A tyrosine on a target helix lay at the heart of this site, amid hydrophobic side chains from that helix and the neighboring strands. The target was the carbon monoxide dehydrogenase medium chain from Clostridia, and its partner was an 89-residue minibinder. All structures and effects on binding were computed, not measured.

Target sequence: MNSFKYISPKTKEEALKILDELGEKGKIVAGSTNVLPDIKAKKISSCVLVDISNLSELKGVNEVGDKIAIGSLTTINQLLQSNIIAREAQVLWQACRNFADPLVRNRATIGGNIVNASPAADGVIPLLALDATVCIESFANGKKEAPLSEFFKGPGKTILQSGDLVTSVNFPKASGMKSAFIKFGLRKAMAISLANIGVVLQINEDTITEARIALGALAPTPLRARETENYLRGKQINDEVMAEASQIIKTEIKPISDIRASQAYRQHLTGVLLRRAIKAAIA

Starting binder: MEEKIVKGLKKVLKKREKTGMPLPQAIFEMMDVIVKYVELDDEEDHEEIMDGLDEVLNIGKKKGLSEEETAEKLMKALLRVLKRILRRR

Backbone model:
């Protein structure tokens, strides 16, 4: 029988020391987590659970200069209820409304959603479109930041190393920018996402001056549609521009190998959803 | 064109029987067949298709249909929705 121990540090500094001492034996939990299913499935044996759920310093939404900082233990429901998020990160607010069911939203944290590294992570796509940065801390290496766009290495895989703790995510304020989040797929009997897209646009006098486009469920990792973004900068929105952007974005998806037969539909759908998302953002 | 679509969809169902392919993956492969022959550039058409497929999945679950029975109904619903979409054009 596999066994584990449980530690509940009272401060961030204590948590970092414990995680450093435990190395690979330490597993971070924050109430609701994937760790228990992994233990039951024999994926993780003989570990020490480090429960960070009581670290209040890792909770909350704050304005810090020209940026918004979200503590990693902030729940999806807390984001949905935040006036700061509704004003400065509308794409994230929209995604939170569509996140799972109400019970999950009360327990799931933005940090847990990031670390879980699902290709279709509903919290990650809007953060990616907000040009977010992840704050990582460890006892050995102190504080470091990484662009969220460089954080994922594959399904369930990140740049995090033993002893690392995601403490917050931050991004530039986005009030005044146009944004939309679209989750498309099967909705009733099976809640399966075929494609997620988040867009954040700055438009001045009908010209796109900034474009950020994030895609989920269309590659092994969440991704930014950099070529499409580059094409749209400097353009006015019209049918010719949208048709070309739709062709470009089809080349940027990277279908998961297990569903290669669905590549044609996902490529086609991505172009259609880009047009829908941009129209919804500027409406 | 309809004969080629029906033939392609039936191939997906046969592949599912042989491999045990999950129903969502079968839906995606059937859509691959369709977009090879039909332009679906209207987002409302995609919504109508997904609504029809969702309804079949829901009915199959409530009635306790086998996955094979549900897959057959998915193909038939897809063809009906496609005919409706194409007739409007």
């Amino acid at each position: 029988m596999n066994s584990f121990k449980y530690i509940s540090p009272k401060t961030k500094e204590e948590a970092l020391k414990i995680l450093d001492e435990l190395g690979e034996k330490g597993k971070i939990v924050a109430g609701s987590t994937n760790v228990l299913p992994d233990i039951k499935a024999k994926k993780i044996s003989s570990c020490v659970l480090v429960d960070i759920s009581n670290l209040s310093e890792l909770k909350g939404v704050n304005e810090v200069g020209d940026k918004i900082a979200i503590g990693s233990l902030t729940t999806i429901n807390q984001l949905l209820q935040s006036n700061i998020i509704a004003r400065e990160a509308q794409v994230l607010w929209q995604a939170c409304r569509n996140f799972a069911d109400p019970l999950v939203r009360n327990r799931a944290t933005i940090g847990g959603n990031i670390v879980n590294a699902s290709p279709a992570a509903d919290g990650v796509i809007p953060l990616l479109a907000l040009d977010a940065t992840v704050c990582i801390e460890s006892f050995a290496n102190g504080k470091k930041e990484a662009p969220l766009s460089e954080f994922f290495k594959g399904p369930g895989k990140t740049i995090l190393q033993s002893g690392d703790l995601v403490t917050s995510v931050n991004f530039p304020k986005a009030s005044g920018m146009k944004s939309a989040f679209i989750k498309f797929g099967l909705r009733k009997a099976m809640a399966i996402s075929l494609a997620n897209i988040g867009v954040v646009l700055q438009i001045n006098e009908d010209t796109i001056t900034e474009a950020r486009i994030a895609l989920g469920a269309l590659a092994p990792t969440p991704l930014r549609a950099r070529e499409t973004e580059n094409y749209l900068r400097g353009k006015q929105i019209n049918d010719e521009v949208m048709a070309e952007a739709s062709q470009i974005i089809k080349t940027e998806i990277k279908p998961i190998s297990d569903i290669r037969a669905s590549q044609a539909y996902r490529q086609h759908l991505t172009g259609v959803l880009l047009r829908r998302a941009i129209k919804a953002a500027i409406a | 064109m309809e004969e080629k679509i029906v033939k392609g969809l039936k191939k997906v169902l046969k592949k599912r029987e042989k491999t045990g392919m999950p129903l969502p993956q079968a839906i995606f492969e059937m859509m691959d067949v369709i977009v090879k022959y039909v332009e679906l550039d209207d987002e409302e058409d995609h919504e109508e298709i997904m609504d029809g497929l969702d309804e079949v999945l829901n009915i199959g679950k409530k009635k306790g249909l086998s996955e094979e029975e549900t897959a057959e109904k998915l193909m038939k619903a897809l063809l009906r929705v496609l005919k409706r979409i194409l007739r409007r054009r």

That tyrosine, Tyr265, met Met31, Asp32 and Val35 from the binder's second helix and His46 and Met50 from its third. Binder Asp32 and Asp54 both hydrogen-bonded to target backbone. Throughout, residues numbered above 89 are the target's and the rest are the binder's. Each mutant was built on, and compared with, the best design so far, called the incumbent.

The predicted affinity of Glu44Asp/His46Asn, set against the starting design, came out ahead. In helix 3, Asn46 kept the histidine's hydrogen bond to target Tyr265 and its packing against Phe184 and Leu269, but gave up contact with Val272. Position 44 had no lasting contact either way, so a better fit of the compact amide was a plausible, unisolated cause. This mutant became the incumbent.

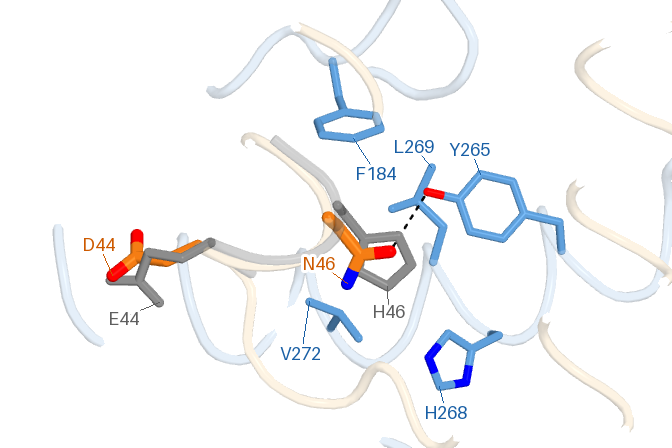
His46Asn and Glu44Asp near target Phe184, Tyr265 and Leu269, with old side chains gray, new ones orange and target residues blue. Each close-up shows one of several predicted models, with close polar atoms joined by dashes; some don't hold up in repeat predictions, and the text doesn't count them.

In the model, Ile5Val/Asp32Met seemed to bind far less strongly than the incumbent. No reliable bound arrangement emerged. Ile5, in helix 1, had made no persistent contact, whereas Asp32 had hydrogen-bonded to the backbone of target Ser262 and Tyr265, a job methionine probably could not do.

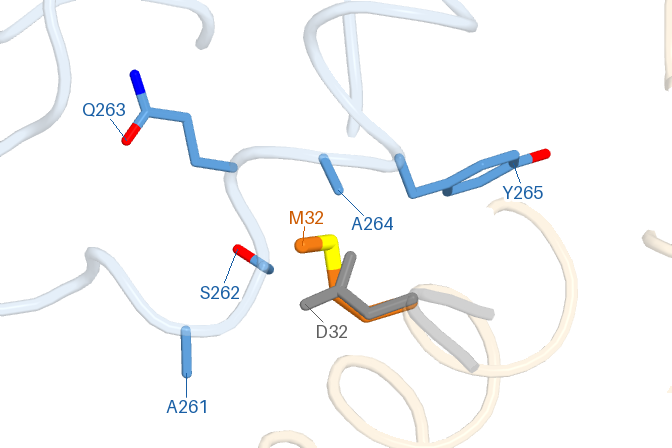
Asp32Met beside target Ala261 through Tyr265.

Introduced into the incumbent, Leu40Gln/Asp41Asn produced a large loss in predicted binding. In the loop between helices 2 and 3, Leu40 had rested against target His268 and hydrogen-bonded to it through the binder backbone, while Asp41 only grazed the target. Making the leucine polar may have unsettled this loop, but the complex was too uncertain to tell.

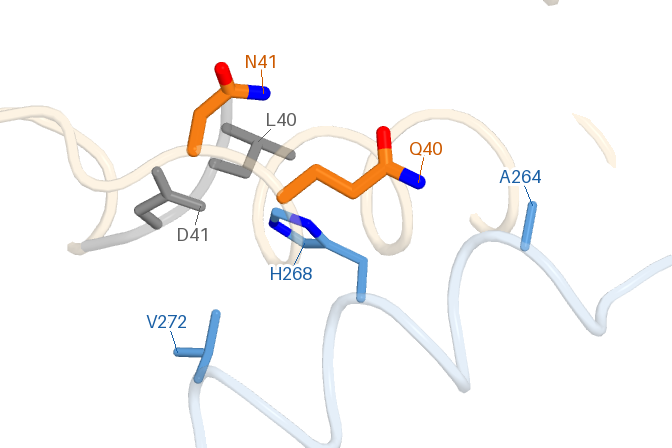
Leu40Gln and Asp41Asn near target Ala264, His268 and Val272.

Ile27Thr/Asp32Asn/Leu57Ile, when placed in the incumbent, shifted computed binding very unfavorably. The binder could not be placed with confidence. Ile27 had brushed target Leu186, and Leu57 had packed against it. Asparagine preserved the shape of Asp32 without its charge, perhaps weakening the hold on backbone NH groups, though any of the substitutions could have contributed.

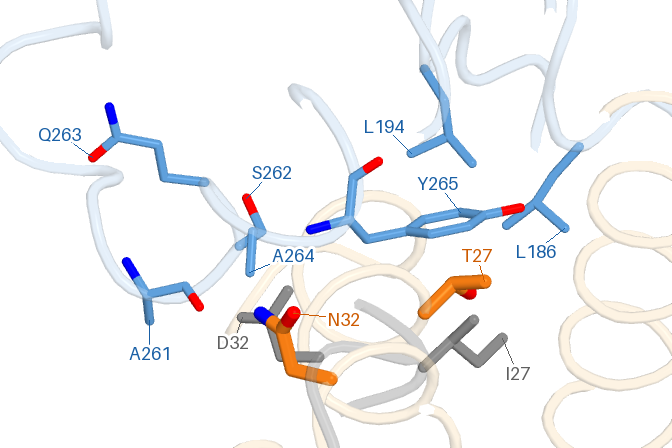
Asp32Asn and Ile27Thr with target Leu186, Ser262 and Tyr265.

The modelled affinity of Glu29Phe/Leu40Phe came out behind the incumbent's. Phe29 touched target Ala261, as the glutamate had. Phe40 still lay against His268, but the loop's backbone hydrogen bond disappeared, suggesting that the bulkier ring altered the loop's approach.

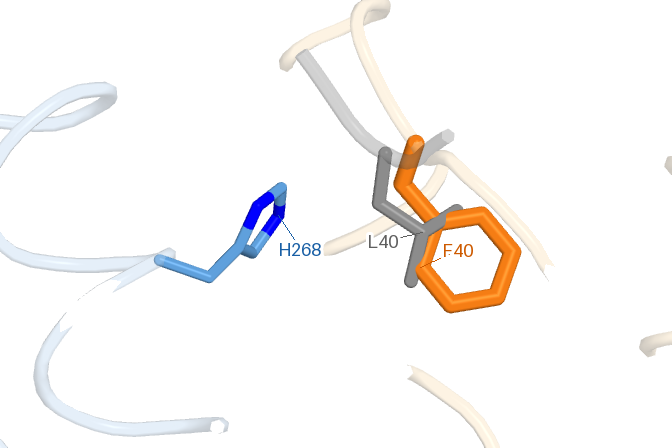
Leu40Phe beside target His268.

Glu29Ala/Asp32Glu/Leu40Lys appeared, by computation, to bind much more weakly than the incumbent. No trustworthy complex resulted. The substitutions trimmed a side chain touching target Ala261, put a charge where leucine had met His268, and lengthened the acid at 32. That extra methylene may have carried the carboxylate past its backbone partners.

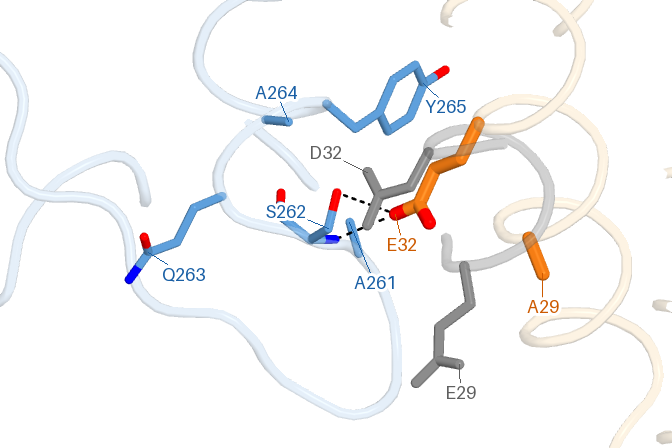
Asp32Glu and Glu29Ala near target Ala261 through Tyr265.

In the incumbent, Met50Val/Leu57Ile produced a loss in predicted binding. Met50 had reached target Phe184 and Leu194, whereas the shorter valine met Leu186, and Ile57 lost steady contact altogether. The binder shifted, and its Glu47 lost a salt bridge to target Arg276. Both new residues were beta-branched, which may have suited helix 3 poorly.

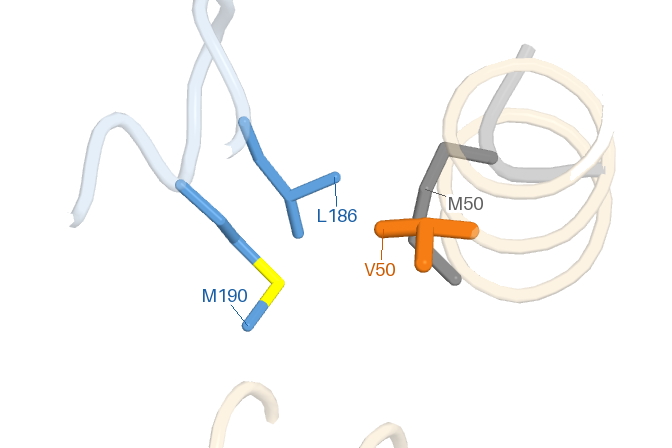
Met50Val with target Leu186 and Met190.

Asn46Ile/Leu57Gly moved expected binding sharply below the incumbent's. Isoleucine had no side-chain group to hydrogen-bond with target Tyr265, and glycine, a poor helix former, had no side chain to lay against Leu186. Either could explain the result, as the model offered no dependable structure.

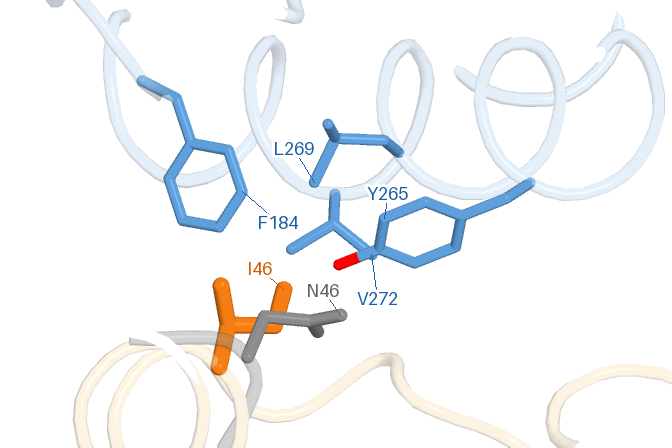
Asn46Ile among target Phe184, Tyr265, Leu269 and Val272.

Set against the incumbent, the predicted affinity of Leu40Ile/Asn46Leu/Glu47Asp fell far behind. The new contacts could not be read reliably. Position 46 again lost the polar group that engaged target Tyr265, the residue beside His268 changed shape, and the shorter acid at 47 may have struggled to reach Arg276.

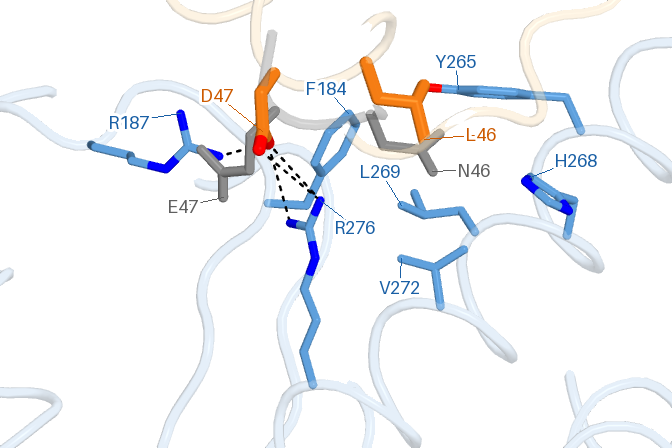
Asn46Leu and Glu47Asp near target Phe184, Tyr265 and Arg276.

Phe28Gln/Asp42Tyr seemed, in the prediction, to bind less strongly than the incumbent. Phe28 in helix 2 had packed against target Leu194 and Ser262, while glutamine touched Arg266 instead. Binder Asp32 also lost its hydrogen bond to Ser262. Loop position 42 made no steady contact before or after, so lost hydrophobic packing was the likelier cause.

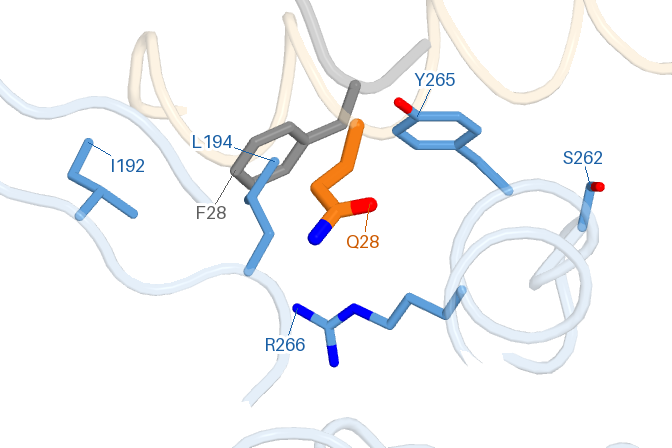
Phe28Gln with target Leu194, Ser262 and Arg266.

Introduced into the incumbent, Glu43Tyr/Asn58Ala/Lys61Met produced a large gain in predicted binding. Glu43, early in helix 3, had touched only target Arg276, but tyrosine also reached Ile182, Phe184, Val272 and Leu273, a hydrophobic patch well suited to a ring. Farther along, Ala58 and Met61 settled against target Ala189, where Asn58 had met Lys188 and Lys61 had scarcely reached Ala189. Binder Asp44 replaced Glu47 as the salt-bridge partner of Arg276. Added nonpolar burial at both ends probably helped, and all three substitutions passed into the new incumbent.

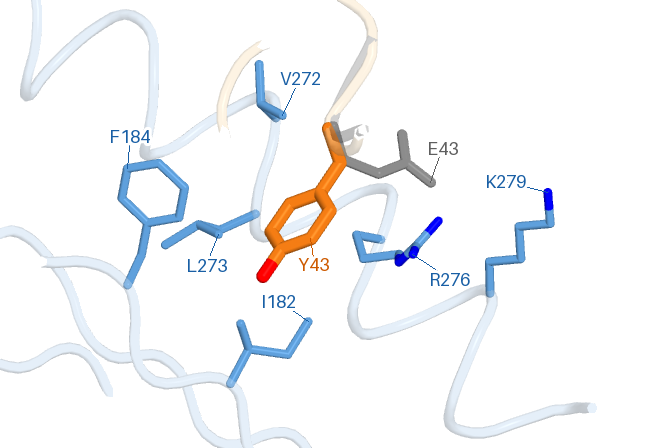
Glu43Tyr among target Ile182, Phe184, Val272, Leu273 and Arg276.

Glu47Tyr/Asp54Phe/Glu55Asp, when placed in this incumbent, shifted modelled binding very unfavorably. Tyr47 gained a hydrogen bond to the backbone of target Gly185, and Asp55 kept the salt bridge to Lys188. Phe54, however, lay against Lys188 and Ala189 without the aspartate's hydrogen bonds to the Arg187 and Lys188 backbone, a loss that likely outweighed the gains.

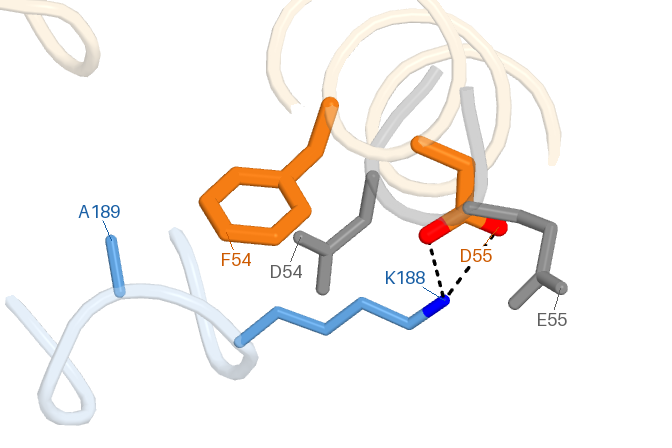
Asp54Phe and Glu55Asp beside target Lys188 and Ala189.

The computed affinity of Arg16Gln/Asp32Met came out far behind the incumbent's. No credible complex formed. Arg16 in helix 1 had lacked stable contacts, while Asp32 had bonded to the backbone of target Ala264 and Tyr265. A repeated loss with a different companion substitution pointed toward the missing carboxylate.

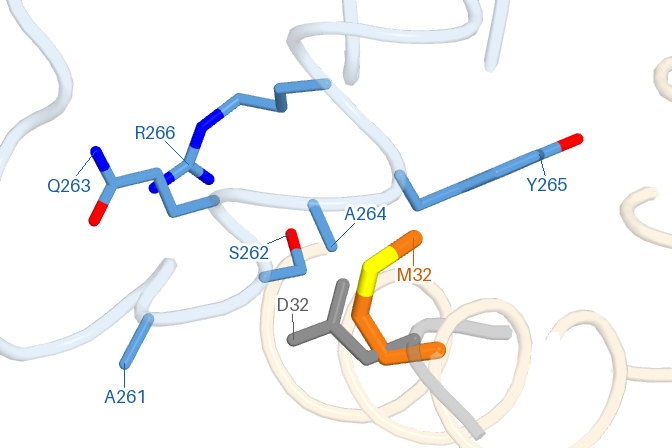
Asp32Met near target Ser262, Ala264 and Tyr265.

Met50Val/Asp54Glu appeared in the model to bind far less strongly than the incumbent. Its placement was uncertain. Met50 had stretched along target Phe184, Gly185 and Leu186, and Asp54 had gripped the backbone just beyond. Valine was perhaps too short for the first role, and glutamate too long for the second.

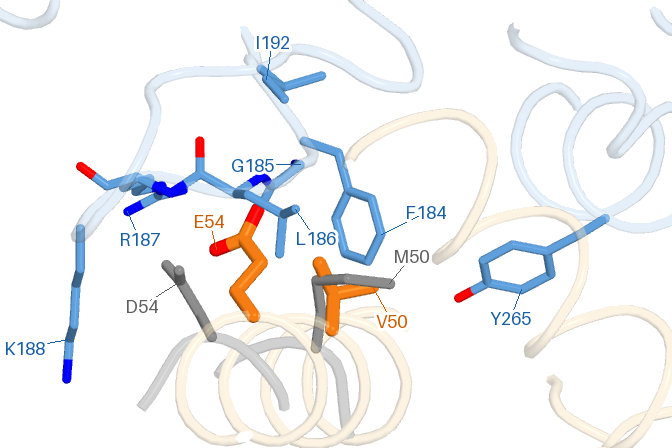
Asp54Glu and Met50Val along target Phe184 through Lys188.

Added to the incumbent, Asp41Asn/Glu55Asp produced essentially no net change in predicted binding. Residue 41 still hydrogen-bonded to target Arg275 through its own backbone, and the shorter acid at 55 still paired with Lys188. Preserving both interactions presumably explained the tie, and the incumbent stayed.

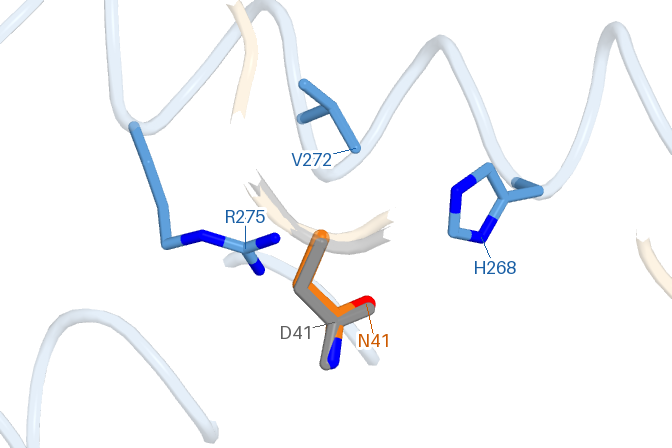
Asp41Asn near target His268, Val272 and Arg275.

Phe28Glu/Asp32Leu/Tyr43Phe, placed in the incumbent, shifted expected binding steeply downward. The model found no convincing fit. Glutamate put a charge where Phe28 had met target Leu186, Ile192 and Leu194, and leucine could not reproduce the hydrogen bonds of Asp32. Both looked more disruptive than removing the Tyr43 hydroxyl, although the effects were not separated.

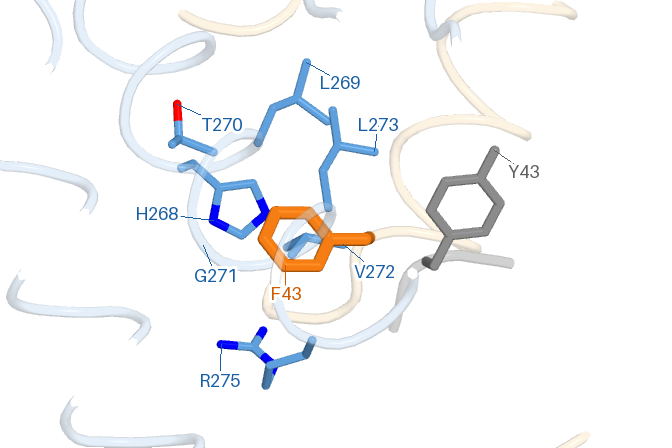
Tyr43Phe beside target Leu269, Val272 and Leu273.

The best design overall carried Glu43Tyr/Glu44Asp/His46Asn/Asn58Ala/Lys61Met and was predicted to bind far better than the start.

Final binder: MEEKIVKGLKKVLKKREKTGMPLPQAIFEMMDVIVKYVELDDYDDNEEIMDGLDEVLAIGMKKGLSEEETAEKLMKALLRVLKRILRRR

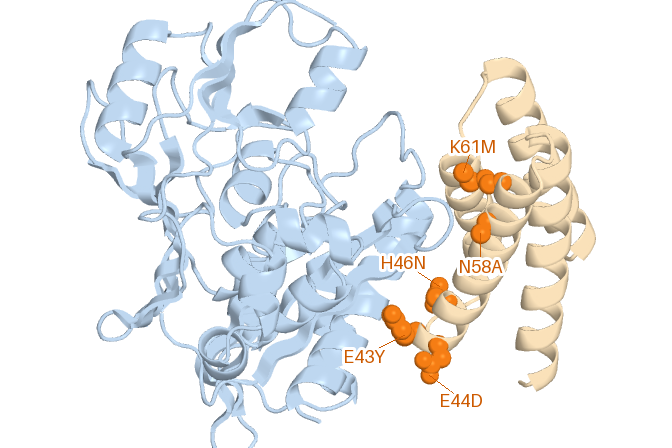
The whole final complex, with the target pale blue, the binder pale orange and side chains that differ from the start as orange spheres.

For this target, the predictions favored hydrophobic packing flanked by short acids that bonded to target backbone. On the binder, that meant aspartate at 32 and 54, a small polar amide at 46 facing target Tyr265, aromatic rings at 28 and 43, and a long, flexible methionine at 50. Leucine at 40 beside target His268, nonpolar residues at 57, 58 and 61 around Ala189, and acids facing Lys188 and Arg276 completed the interface. The predictions disfavored mutants that lengthened or neutralized either anchoring aspartate, made 46 aliphatic, made 28 polar, replaced Leu40, or put beta-branched residues at 50 and 57. Because substitutions always came in groups, each preference remained an inference.